Mutating a minibinder against an aryl-sulfate sulfotransferase

A helical phenylalanine lay at the heart of the site, in a hydrophobic patch bordered by acidic and basic side chains. It belonged to the target, an aryl-sulfate sulfotransferase from Hyphomicrobiales, possibly a single domain of it. All structures and binding outcomes here were predicted by computation, not measured.

Target sequence: MKTAIIKRSIVLDGHKTSVSLENEFWDGLREIAERNRANVSSLVRQIDHERKAGNLSSAIRVYVFNHFRARNKSEQPAAVEQPVRQPALSA

Starting binder, 66 residues: SSEEDLREFRRAVEEYEREPTPELLERASAYADRFIERMQEDDADEELEEAYTELFAAFLRLLRRQ

Predicted starting complex, target first:
């Protein structure tokens, strides 16, 4: 099995909320929290407060994904700038 | 079709895995964005959601490898 979905309860503003995420997203949340010197619950609370649409799990996935996507754009290889927008060589 | 979209997403992630360039990141990300929007709409298609989620998790794993 390449991916497991883990359900956890998180206390948000005095109430329990269930969150179901793939292991990779839980790992990503932990890494972000560590870098921010925070914990997962506080990060989820922030995401929940800023959420506009969708359920909380989906909002978390978007948040985590965007964080690491943005990091990868910022940490491009050192050889030269590579903001190339050339389409892939699709057949 | 949902099957075609899944195949294209998988290919884009695999291409990024081979050569993690900004261009390929944007391509794979565009497919991921379509799936993210569907997930926020409480879609009931469990088979497609499971397949997309597996690829989505694999893609995140690649992004975290730094």
């Amino acid at each position: 099995m390449k991916t497991a979905i883990i359900k956890r309860s998180i206390v948000l503003d005095g109430h329990k909320t269930s969150v179901s995420l793939e292991n990779e997203f839980w790992d990503g949340l932990r890494e972000i929290a560590e870098r921010n010197r925070a914990n997962v619950s506080s990060l989820v609370r922030q995401i929940d407060h800023e959420r506009k649409a969708g359920n909380l799990s989906s909002a978390i996935r978007v948040y985590v994904f965007n964080h690491f996507r943005a990091r990868n754009k910022s940490e491009q290889p050192a050889a030269v700038e590579q903001p190339v927008r050339q389409p892939a060589l699709s057949a | 079709s949902s099957e075609e979209d899944l195949r294209e997403f998988r290919r884009a992630v695999e291409e990024y895995e081979r050569e993690p360039t900004p261009e390929l990141l944007e391509r794979a990300s565009a497919y991921a964005d379509r799936f993210i929007e569907r997930m926020q709409e409480d879609d009931a298609d469990e088979e497609l959601e499971e397949a997309y989620t597996e690829l989505f998790a694999a893609f995140l794993r690649l992004l975290r490898r730094q």

That phenylalanine, target F65, met binder helices 2 and 3. Every mutation was in the binder, and each mutant was made from the incumbent, the best design so far.

The first mutant was S29R+I36Y+R64H. Binder S29 and I36, on helix 2, had touched target R69 and V62 respectively, while R64, on helix 3, lay against target D27, G28 and F68 and formed a salt bridge with E31. Predicted affinity fell sharply. No reliable pose emerged, so crowding by the larger side chains and loss of the arginine's charge were only possible causes.

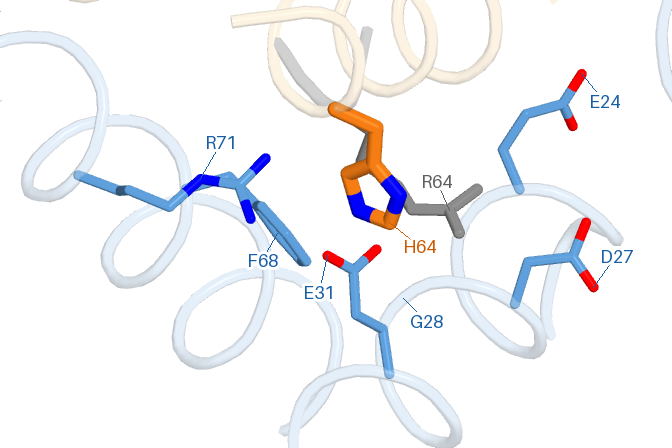
R64H laid onto the earlier pose near target D27, E31 and F68, with the old side chain gray, the new one orange and target residues blue. In every panel, a dashed line is a polar contact in that particular model; the text follows the consensus of the predictions, so the two can differ.

T21S+E23A+A28G altered a loop residue and two on helix 2, none in steady contact with the target. Predicted affinity held about level, and the incumbent stayed. Binder S21 grazed target Q76 and binder R64 gained a backbone hydrogen bond to target R71, apparently to little effect.

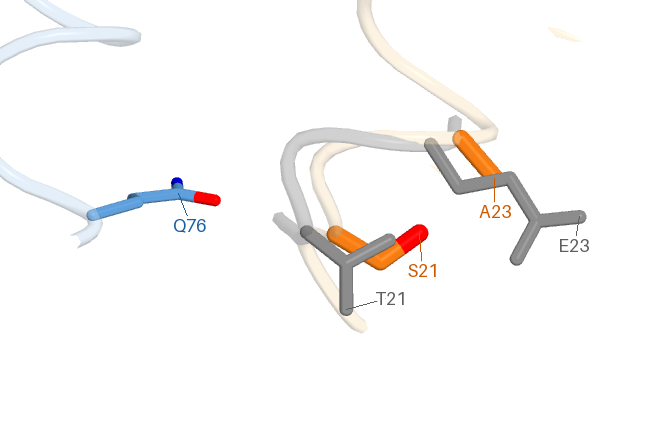
E23A and T21S near target Q76, with the old binder laid onto the new pose.

F59Y+R64K changed two helix 3 residues, F59 resting on target F65 and R64 pairing with target E31. The modelled interface deteriorated badly, and the binder could not be placed with confidence. A hydroxyl may have suited the hydrophobic patch poorly, or lysine may have failed to replace arginine's broad, hydrogen-bonding head despite keeping its charge.

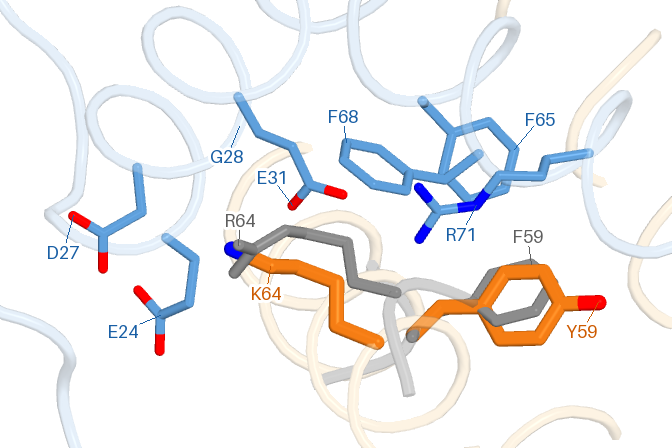
R64K and F59Y with target E31, F65 and F68.

In E54W+L63S, the outgoing glutamate had touched target K2, and the leucine had nestled among target F65, F68, R69 and N72. The pair was expected to reduce affinity greatly. There was no trustworthy pose to inspect, but a small polar serine would plausibly leave the aromatic surface uncovered.

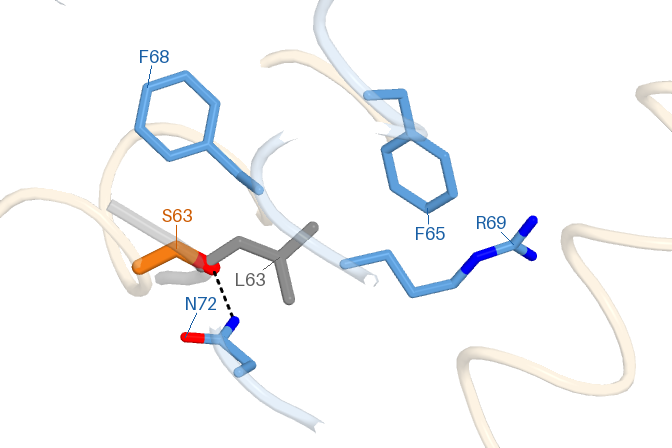
L63S with target F65, F68, R69 and N72.

L25E+E26A+R27F fell on helix 2, where L25 leaned on target K73, E26 formed a salt bridge with it, and R27 had no steady partner. The modelled interface was about as good as before, and the mutant was not kept. Binder E25 brushed target R69 and N72, A26 lost the bridge, and R64 gained the backbone bond to target R71. The bridge seemed dispensable.

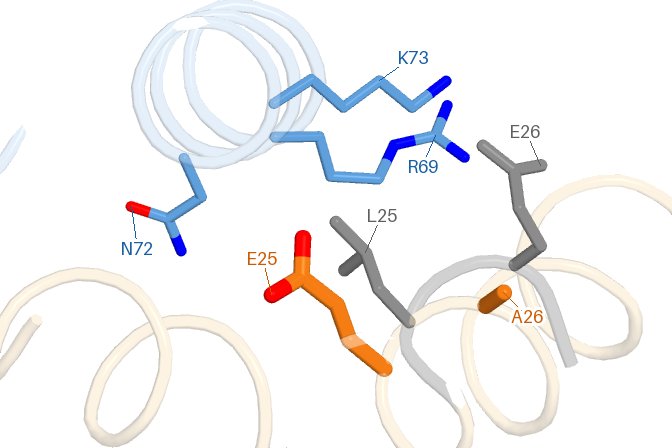
L25E and E26A beside target R69, N72 and K73.

P22V+E26D replaced a helix 2 proline lacking steady target contact and shortened the acid paired with target K73. Predicted affinity was essentially unchanged, leaving the starting design in place. Binder D26 kept the salt bridge and V22 only skimmed target Q76, which probably added little.

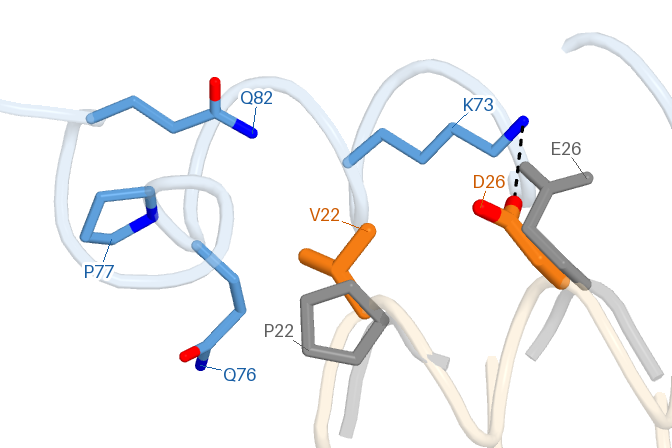
P22V and E26D near target K73, Q76 and P77.

L25F+F56L enlarged the binder residue on target K73 and shrank the helix 3 residue on target F25, R61 and F65. Predicted affinity rose sharply, and this became the incumbent. The new binder F25 spread across target R69, N72 and K73, while L56 still touched target F25 and F65. Binder L60 also reached target F65, though S29 stopped packing against target R69. The ring probably covered the long basic side chains better, and leucine may have fitted the aromatic patch more easily, but neither mutation was tested alone.

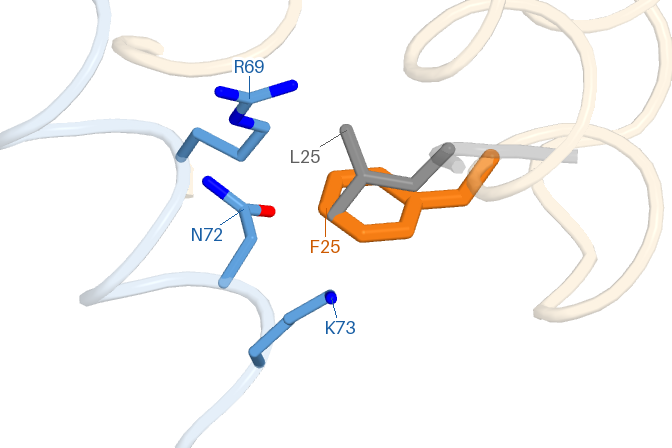
L25F with target R69, N72 and K73.

Next came E26R+L60V+R61K. Binder E26 by now had no steady contact, L60 touched target E24, F25, V64, F65 and F68, and binder R61 formed a salt bridge with target E24. The modelled interface improved, and all three were carried forward. Binder R26 stayed free, V60 touched only target F65, and K61 lay against target E24 without the bridge. These sparser contacts did not explain the gain.

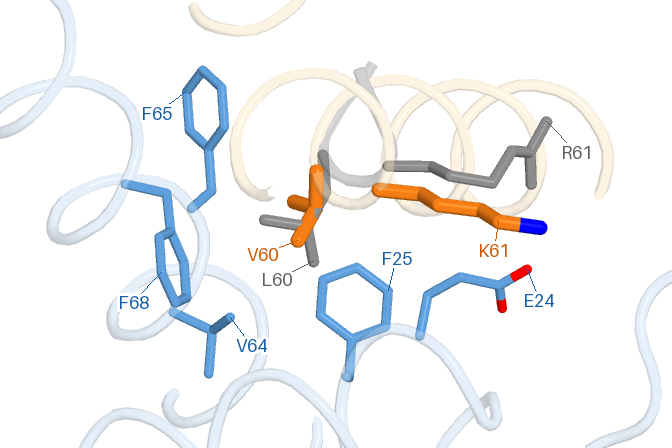
L60V and R61K with target E24, F25, V64, F65 and F68.

S29E+K61H+L63V changed a serine grazing target R69, the lysine on target E24, and the leucine on target F65, F68 and N72. Predicted affinity fell. Binder E29 made salt bridges with target R69 and K73 and H61 stayed on target E24, but V63 lost target F65 and the backbone hydrogen bond to N72. Valine's shorter reach may have outweighed the new charge pairs.

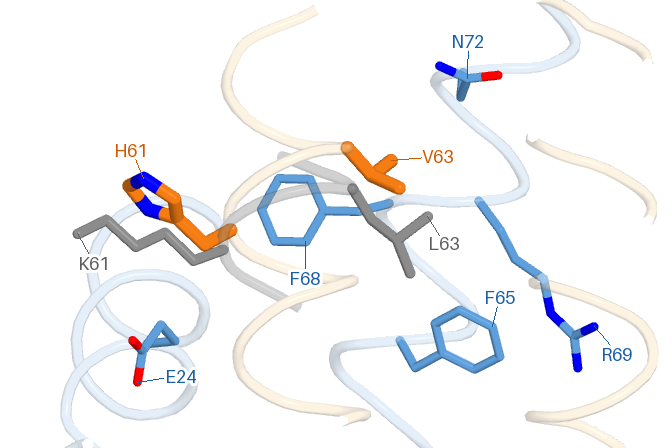
L63V and K61H with target E24, F65, F68 and N72.

F25W+D33E+F59Q involved the binder's ring on target R69, N72 and K73, its salt bridge to R69, and its ring on F65. The modelled interface deteriorated severely. Binder E33 kept the bridge and Q59 still met target F65, but W25 lost target K73, and the backbone bonds to target N72 and R71 disappeared. Polar glutamine was perhaps a poor partner for an aromatic ring, or tryptophan too bulky.

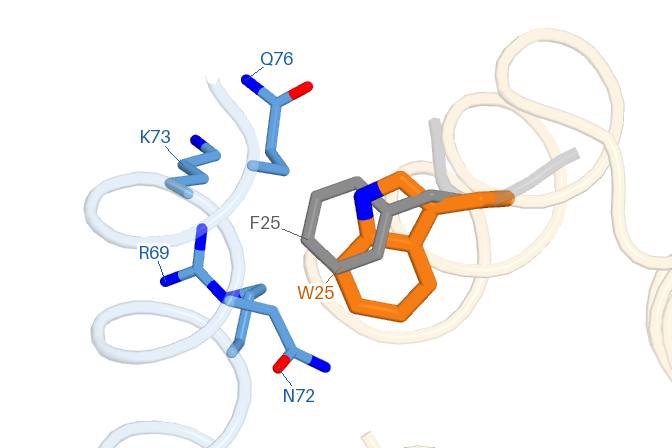
F25W near target R69, N72, K73 and Q76.

In Y16L+E50D, the helix 1 tyrosine had only brushed target N72, and the helix 3 glutamate had formed a salt bridge with target K2. Predicted affinity dropped steeply. Neither new residue held a steady contact, the pose shifted, and binder F25 came off target R69 and K73. The longer originals may have steadied the binder from the edges of the site.

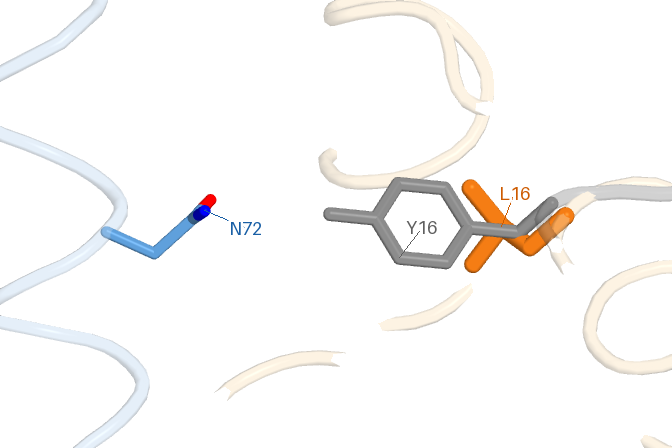
Y16L beside target N72.

F25L+V60L restored two starting residues, replacing the ring on target R69, N72 and K73 and the valine on target F65. This was expected to reduce affinity by a wide margin. Binder L25 retained only target N72, while L60 traded target F65 for E24, F25, V64 and F68. Lost ring packing was a plausible cause, though extra bulk at 60 could also have hurt.

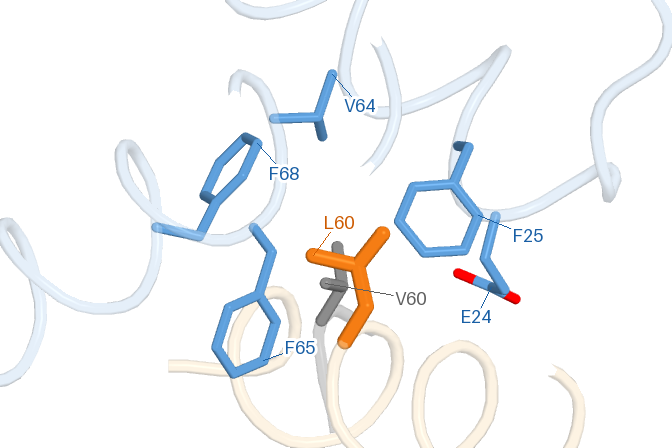
V60L with target E24, F25, V64, F65 and F68.

S29M+D33S+L56F altered the serine near target R69, the aspartate paired with it, and the leucine on target F25 and F65. Predicted affinity plunged, and no dependable pose was found. Removing the acid or returning bulk to position 56 might have been responsible.

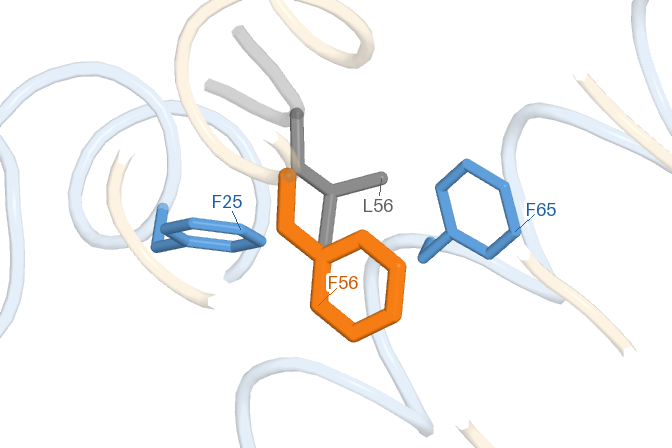
L56F with target F25 and F65.

F35L+E54Q changed a helix 2 residue without steady target contact and the glutamate against target K2. The pair was expected to enhance affinity and was adopted. Binder L35 stayed off the interface, Q54 touched target K2 and T3, and target E22 gained a hydrogen bond from binder T53 and packing from A57. Removing a negative charge may have let helix 3 settle beside that acid, although L35 could have acted indirectly.

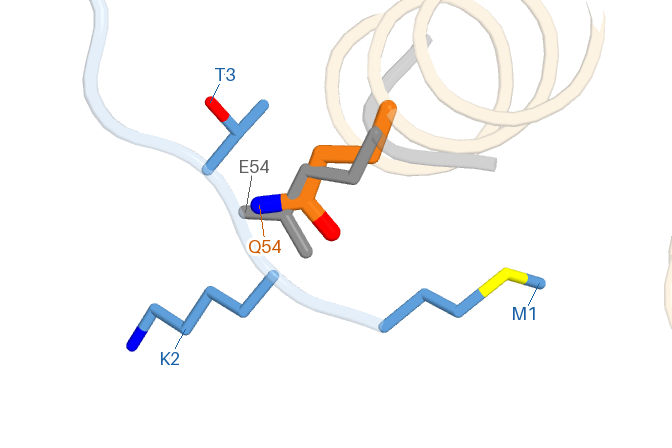
E54Q with target M1, K2 and T3.

A57K+L63R put positive charges where alanine had met target E24, E22 and F25, and leucine had met target F65, F68, R69 and N72. The modelled interface deteriorated greatly. In a shifted pose, binder K57 kept the same neighbours, while R63 hydrogen-bonded to the backbone of target F68, R69 and R71 but left F65. Polar bonds apparently could not replace the leucine's packing, though the lysine may also have displaced the helix.

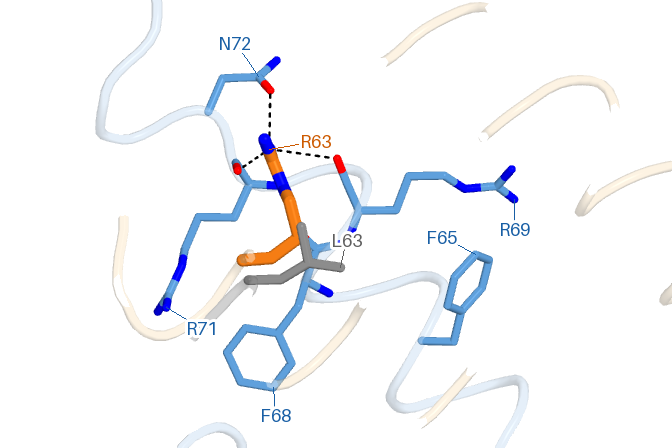
L63R with target F65, F68, R69, R71 and N72.

F25R+L56I+A58F replaced the ring on target R69, N72 and K73, the leucine on target F25, R61 and F65, and an alanine on target M1. Predicted affinity fell far below the incumbent's. Binder R25 kept only target N72, I56 lost target R61, and F58 had no steady contact. Repulsion between the new arginine and the basic edge of the site may have contributed.

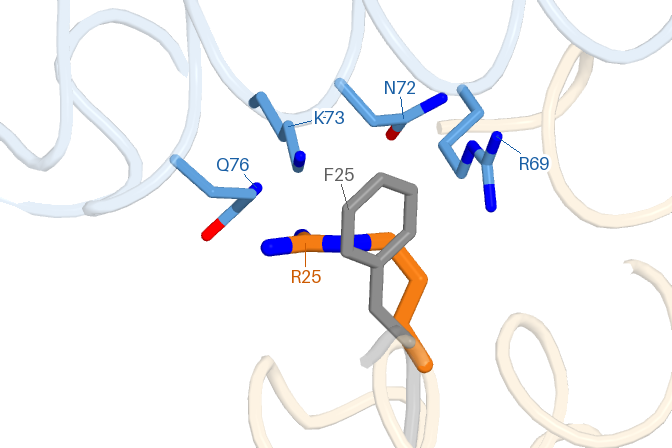
F25R near target R69, N72, K73 and Q76.

The best design carried L25F+E26R+F35L+E54Q+F56L+L60V+R61K. Its interface was modelled with confidence, and its predicted affinity stood far above that of the start.

Final binder: SSEEDLREFRRAVEEYEREPTPELFRRASAYADRLIERMQEDDADEELEEAYTQLLAAFVKLLRRQ

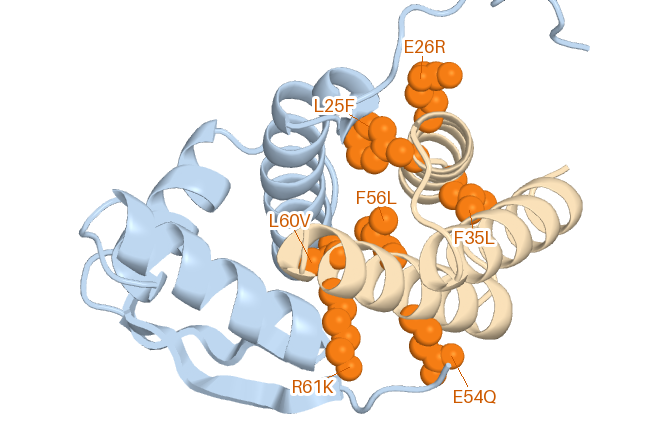
The final complex, with the target pale blue, the binder pale orange and side chains that differ from the start as orange spheres.

Because mutations always came in groups, the preferences at single positions remained inferences. The predictions favored hydrophobic cover for target F25, F65 and F68, supplied by binder L56, F59, V60 and L63, with A32, I36 and a small A57 alongside. At the basic edge they favored phenylalanine at binder position 25, lying across target R69, N72 and K73, and an acid at 33 paired with target R69. At the acidic edge they favored binder R64 bridging target D27 and E31, and binder T53 bonding to target E22 next to a neutral Q54. They disfavored every mutant that replaced binder L63 or R64, made position 59 more polar, or exchanged binder F25 or L56 once installed, as well as the one that shortened the peripheral Y16 and E50.